Target, a bacterial VOC family protein: MATQISPMLAVSDGAAAIEFYKQAFGAEELWRLGEDGAVAGLSIDGARFFLAVQSPPATRSPSVAGHTTVRIELFVDDPQGVQERAVAAGGQARSPVIERQHETTGPSPDLRVLQGSVTDPFGHVWLIGKFLD

Starting design, a 74-residue minibinder: MSAKEEFEFLIEEAERRLEEYREFVRRREENGDDDDDEEDELKLIILYFRLLDMASLLQAFMHQNPDDDLFRRR

The site was a set of target strands with flanking loops. The binder's first two helices covered the target's hydrophobic W31, L33, A38, V39 and F50, and helix 2 also met the target loop from S55 to T59. The binder's tail lay against the target's charged E28 and R48.

All structures and outcomes here were computed predictions, and nothing was measured at the bench. Each design was made from the running best and compared with it.

## Design 1: Y48Q

Y48Q weakened predicted binding. On helix 2, the binder's Y48 had rested against target S55, A58 and T59, hydrogen bonding to T59 and the V53 backbone. With glutamine, the binder could not be placed reliably, probably because the shorter amide matched neither the ring's surface nor the hydroxyl's reach.

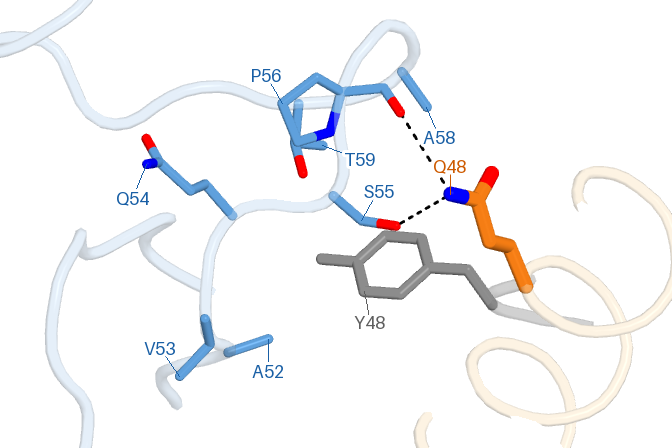
Y48Q, with the old side chain in gray, the new in orange, and target residues including V53, S55, A58 and T59 in blue. Throughout, dashed lines are the polar contacts of just the one model drawn; the text counts only contacts that most of the models share.

## Design 2: I11V/M62Q

I11V/M62Q was predicted to be harmless but brought no gain, so the starting design stayed. Binder I11 had covered target W31 and L33, and binder M62 had lain against target W31, R48 and F50. Both replacements only grazed the surface, while binder A55 picked up target F50. Neither original side chain seemed essential.

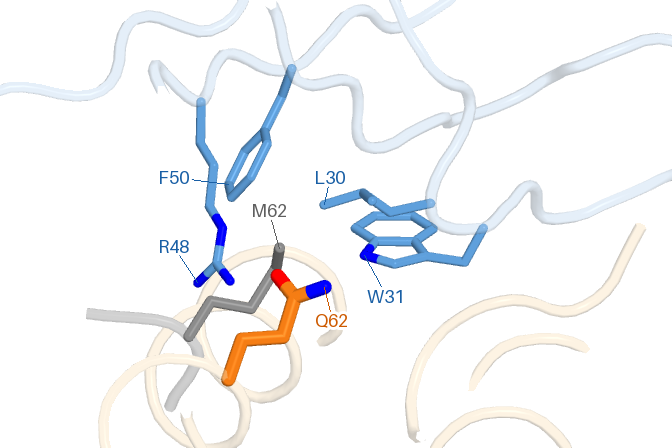
M62Q beside target L30, W31, R48 and F50.

## Design 3: N65H/R73L

The predicted effect of N65H/R73L was neutral, and the pair was not kept. Binder H65 preserved a backbone hydrogen bond to target R48. In the tail, L73 gave up the arginine's contact with target W31 and its backbone pairing with target L30, suggesting that these contributed little.

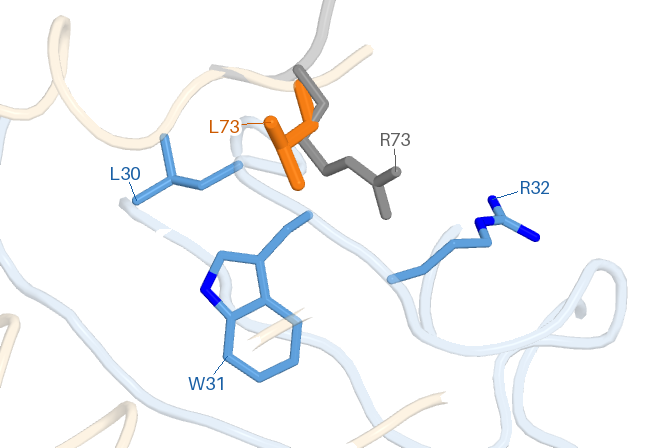
R73L near target L30, W31 and R32.

## Design 4: R22K

R22K outperformed the starting design in silico and became the running best. This helix 1 position formed a salt bridge with target D36 both before and after. The shorter lysine may have fitted that pairing more comfortably, but the contacts did not explain the gain.

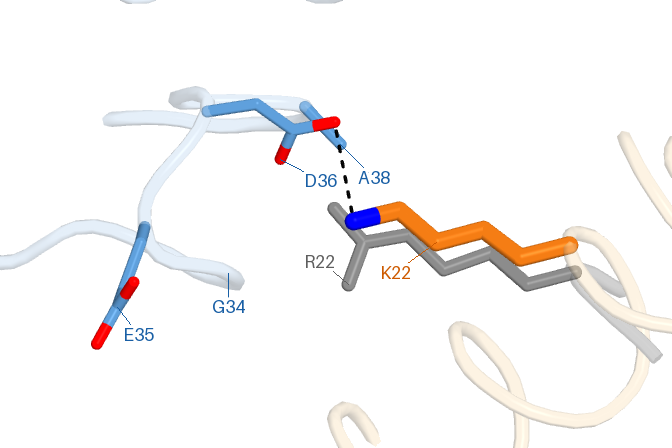
R22K with target G34, E35, D36 and A38.

## Design 5: I11Y/L51S

Predicted binding was weaker with I11Y/L51S. Binder Y11 stayed on target L33 and hydrogen bonded to the R32 backbone, but left W31. On helix 2, S51 lost the leucine's contact with target V39. A small polar residue probably covered that hydrophobic spot poorly, though either mutation could have been responsible.

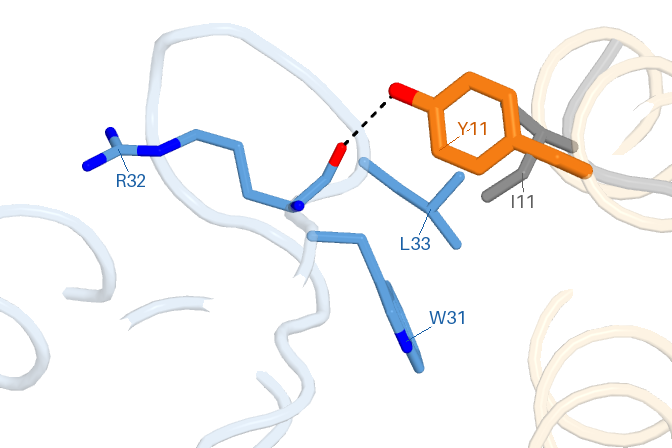
I11Y alongside target W31, R32 and L33.

## Design 6: R72N

R72N left predicted binding about the same and was set aside. The binder's tail lost its salt bridge to target E28 and its backbone pairing with target L30, while binder F71 moved from target R48 to L30. As in design 3, the tail's contacts appeared dispensable.

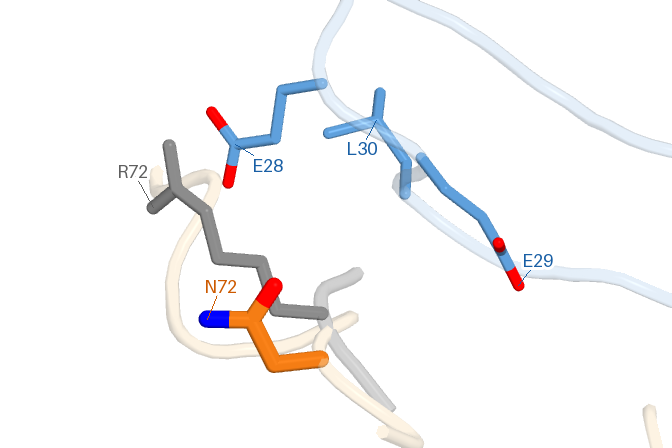
R72N next to target E28, E29 and L30.

## Design 7: L18Q/A55G

L18Q/A55G was predicted to be very harmful. Binder L18 had sat against target L33 and A38, whereas binder A55 had only brushed target M8 and V39. No dependable complex emerged. Glutamine may have been too polar for its patch, or glycine may have loosened helix 2.

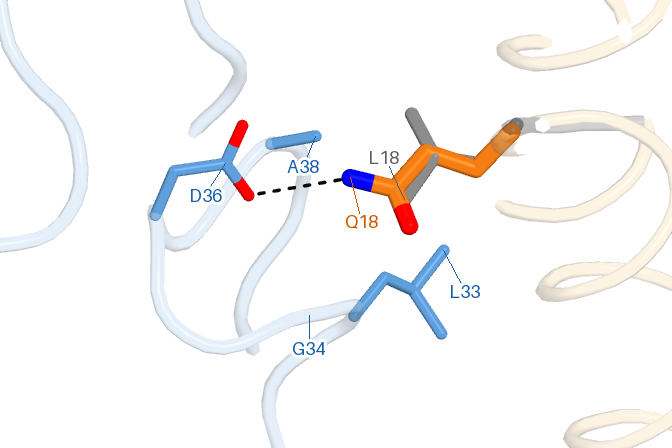
L18Q among target L33, G34, D36 and A38.

## Design 8: E15A/I45V

E15A/I45V underperformed in silico. Binder position 15 had only a light touch on the target either way, and binder V45 kept target P57 while adding A58. Farther off, the tail lost contacts with target L30, W31 and R48, but similar losses had been tolerated before, so the cause remained unclear.

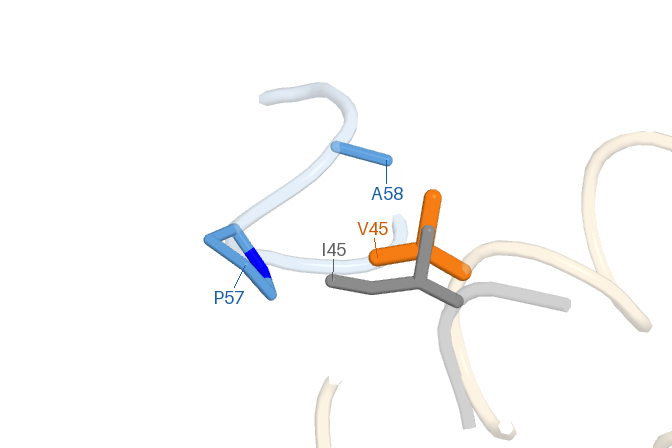
I45V beside target P57 and A58.

## Design 9: Y48Q

Y48Q, now on the binder carrying K22, had a strongly negative predicted effect. Removing the tyrosine's packing on the target loop and its hydrogen bonds to target V53 and T59 again left no credible binding mode. This second isolated test pointed to binder Y48 as an anchor.

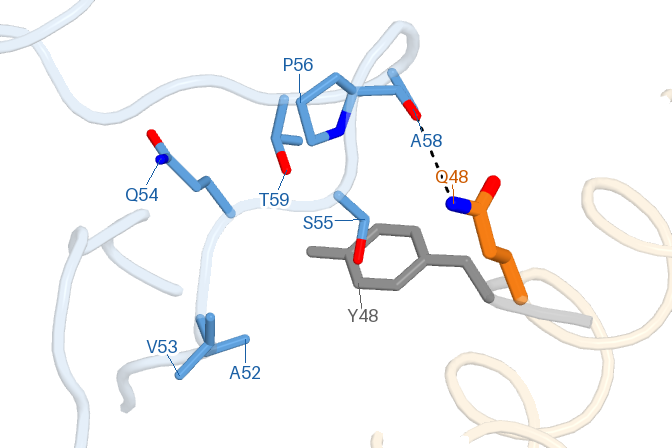
Y48Q with target residues including V53, S55, A58 and T59.

## Design 10: Y21H/Q59M/M62K

Y21H/Q59M/M62K strengthened predicted binding, and all three mutations were carried forward. Binder H21 retained the hydrogen bond to target S55. Binder Q59 had hydrogen bonded to target S6 and touched F50, whereas M59 spread across target L30, W31, G41, R48 and F50. Binder K62 rested on target L30, vacating the W31, R48 and F50 patch.

Binder L52 and A55 also gained hydrophobic contacts, while F7 and I11 lost theirs. A flexible, nonpolar side chain at 59 may have seated helix 2 better on the strands, although no mutation was tested alone.

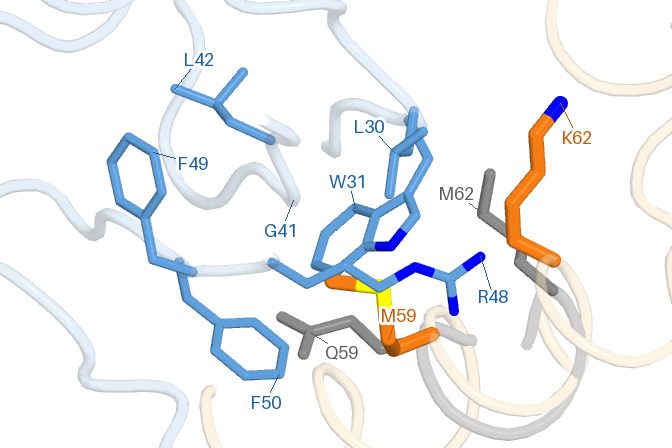
Q59M and M62K near target L30, W31, G41, R48 and F50, with the old binder laid onto the new pose.

## Design 11: E15L/K22I/L51M

Predicted binding was far weaker after E15L/K22I/L51M, and the binder's placement became uncertain. Binder E15 had made no lasting contact, K22 had paired with target D36, and binder L51 had touched target V39. Isoleucine could not form the salt bridge, a plausible cause that was not separable from the other two changes.

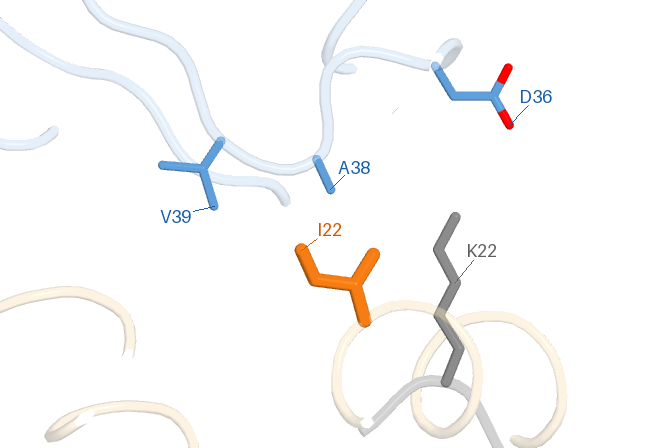
K22I near target D36, A38 and V39.

## Design 12: Y48E/F71W

Y48E/F71W underperformed badly in silico. Binder E48 hydrogen bonded to target S55 but reproduced none of the tyrosine's packing, and binder H21, E41 and I45 lost contacts along the same loop. Binder W71 also came off target W31. Given the Y48Q results, the missing tyrosine was the likelier cause.

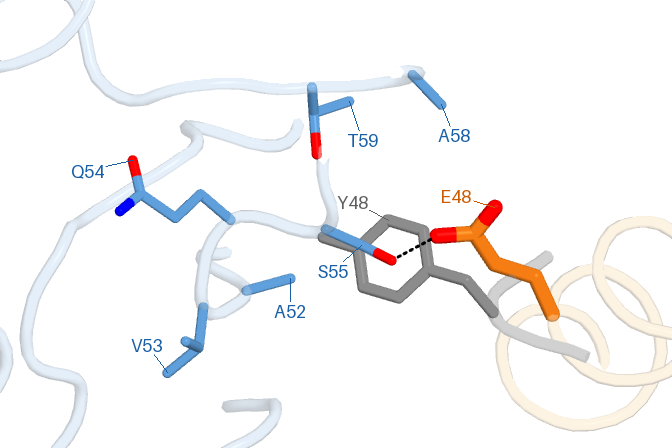
Y48E with target residues including V53, S55, A58 and T59.

## Design 13: A14G/L58I

The predicted effect of A14G/L58I was positive, making this the running best. Binder G14 largely withdrew from target L33, while binder I58 reached L33 and kept the leucine's contact with target W31. Binder I11 and E15 also settled on L33 as binder L18 left it, and E15 hydrogen bonded to the target's G34 backbone. Losing a methyl group and shifting a side-chain branch may together have let both helices fit around that target leucine.

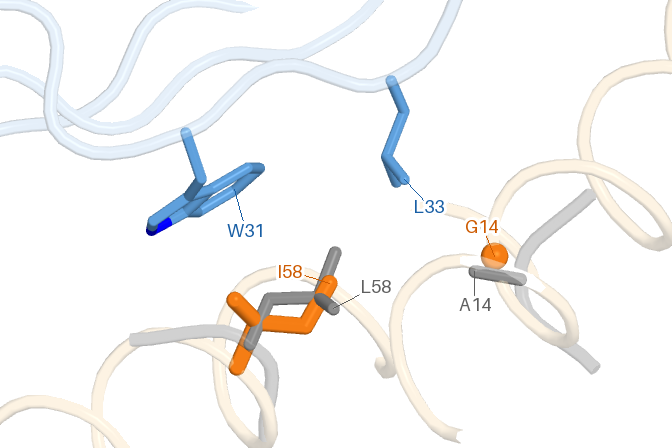
L58I and A14G around target W31 and L33.

## Design 14: V25K/F49G

V25K/F49G made no appreciable difference to predicted binding and was not retained. Binder K25 just reached target Q54, while binder positions 49 and 45 both lost contact with target A58. Unlike its neighbour Y48, the binder's F49 seemed to be a peripheral aromatic.

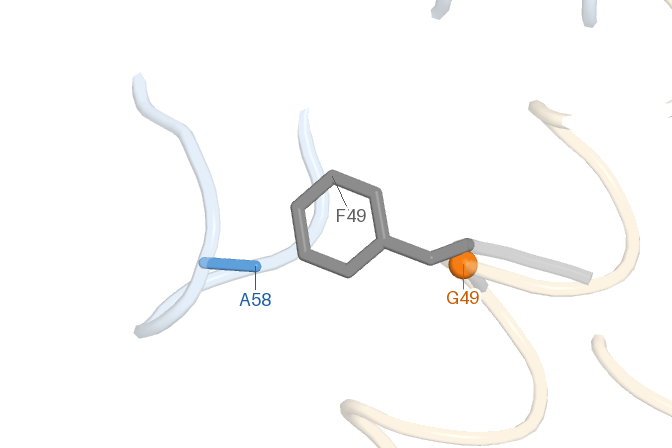
F49G beside target A58.

## Design 15: E15T/I58Y/M59Y

E15T/I58Y/M59Y was predicted to be highly harmful, and no reliable pose remained. Binder E15 had engaged target L33 and G34, while binder I58 and M59 had covered the strand surface around target L30, W31, L33 and F50. Two bulky rings may have overcrowded this region, though the threonine could also have contributed.

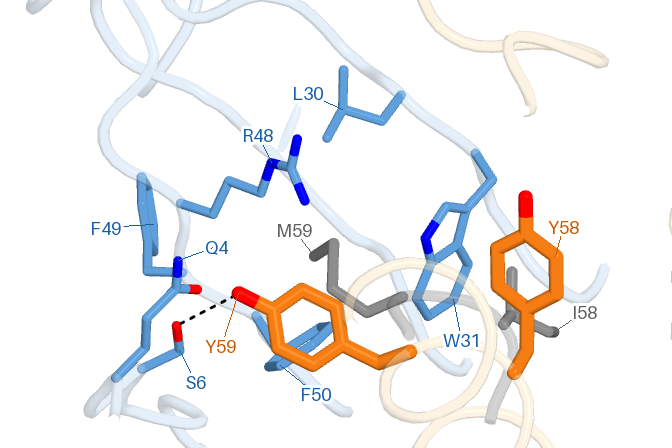
M59Y and I58Y with target residues including L30, W31, R48 and F50.

## Design 16: A55R/I58V

A55R/I58V weakened predicted binding sharply. Binder A55 had been tucked against target W31 and F50, with binder I58 on target W31 and L33, and the variant could not be positioned with confidence. A long, charged arginine probably did not fit where a methyl group had met two aromatic rings, though the valine may have shared the blame.

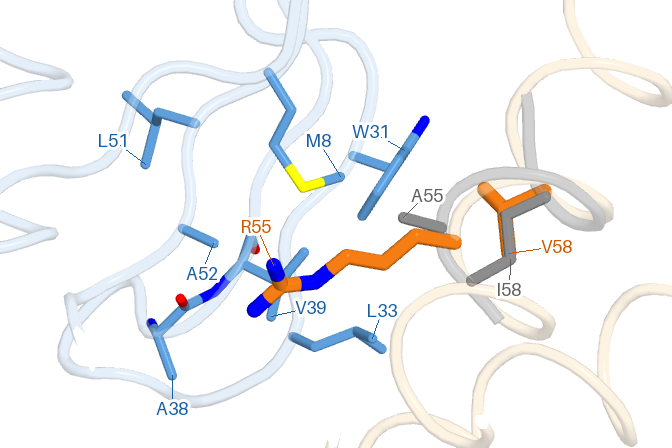
A55R and I58V near target M8, W31, L33 and V39, with the variant laid onto the earlier design's pose.

## Design 17: L52K/M54K

L52K/M54K had a large negative predicted effect. Binder L52 had lain on target M8 and V39, and binder M54 had skimmed target L33. The modelled complex became unreliable, plausibly because the lysines brought charge onto a nonpolar surface.

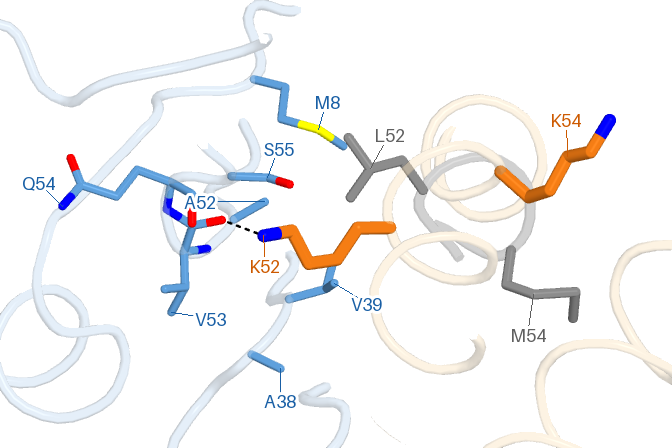
L52K and M54K with target residues including M8, A38, V39 and A52.

## Design 18: I58V/R74H

I58V/R74H underperformed the running best in silico. Binder V58 held target W31 but fell short of L33, which binder M54 now touched. Binder L52 lost target V39, and binder M59 lost target L30 and G41. Since binder position 74 had no stable contact either way, the smaller side chain at 58 was the more probable cause.

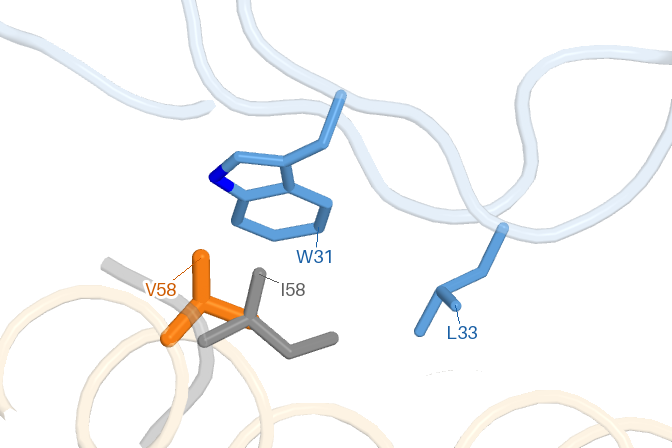
I58V next to target W31 and L33.

## Design 19: A60D/H63Q

A60D/H63Q was predicted to be helpful and was kept. Near the end of helix 2, H63 had only grazed target M1 and R48, whereas Q63 lay against R48 and hydrogen bonded to it. An amide oxygen is a good acceptor for arginine, which may explain the gain. Binder position 60 remained out of steady contact, but an electrostatic contribution from D60 could not be excluded.

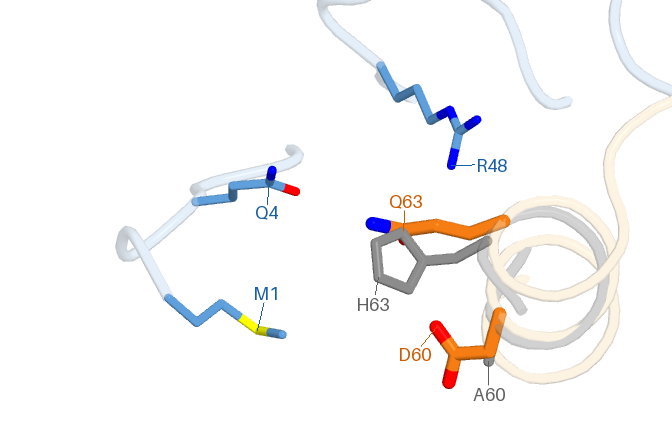
H63Q and A60D with target M1, Q4 and R48.

## The overall best and its interface

Overall best design: MSAKEEFEFLIEEGERRLEEHKEFVRRREENGDDDDDEEDELKLIILYFRLLDMASLIMDFKQQNPDDDLFRRR

It carried A14G/Y21H/R22K/L58I/Q59M/A60D/M62K/H63Q. Its predicted binding was far stronger than that of the starting design, and its interface was modelled with confidence.

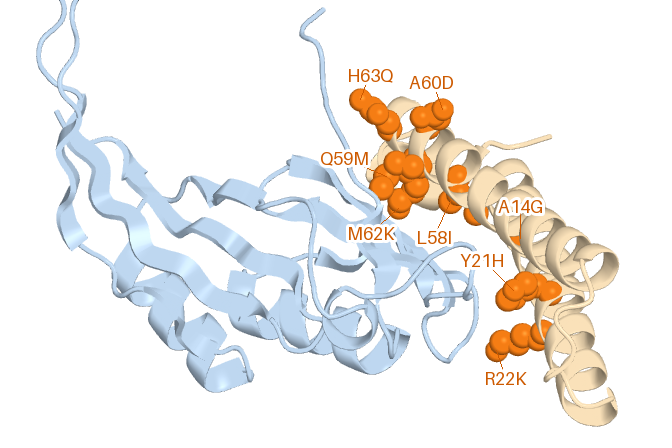
The whole final complex, with the target in pale blue, the binder in pale orange and side chains that differ from the start as orange spheres.

The predictions favored a binder anchored by helix 2. The clearest requirement was tyrosine at binder position 48, with its ring against the target's S55 to T59 loop and hydrogen bonds to V53 and T59. Over the strands, they favored nonpolar side chains of fitting size: binder L51 and L52 at target V39, a small A55 against target W31 and F50, isoleucine at 58 spanning target W31 and L33, and methionine at 59 reaching target L30 and F50. Those preferences were inferred from combined mutations and were less certain.

Around that core, the predictions favored polar partners: lysine at binder position 22 for target D36, a hydrogen-bonding side chain at 21 for target S55, and glutamine at 63 for target R48. Binder F49 and the tail's R72 and R73 appeared replaceable. The changes to avoid, by these predictions, were replacing binder Y48, removing the positive charge at 22, putting polar or charged residues at 18, 51, 52 or 55, shrinking 58, and crowding 58 and 59 with aromatic rings.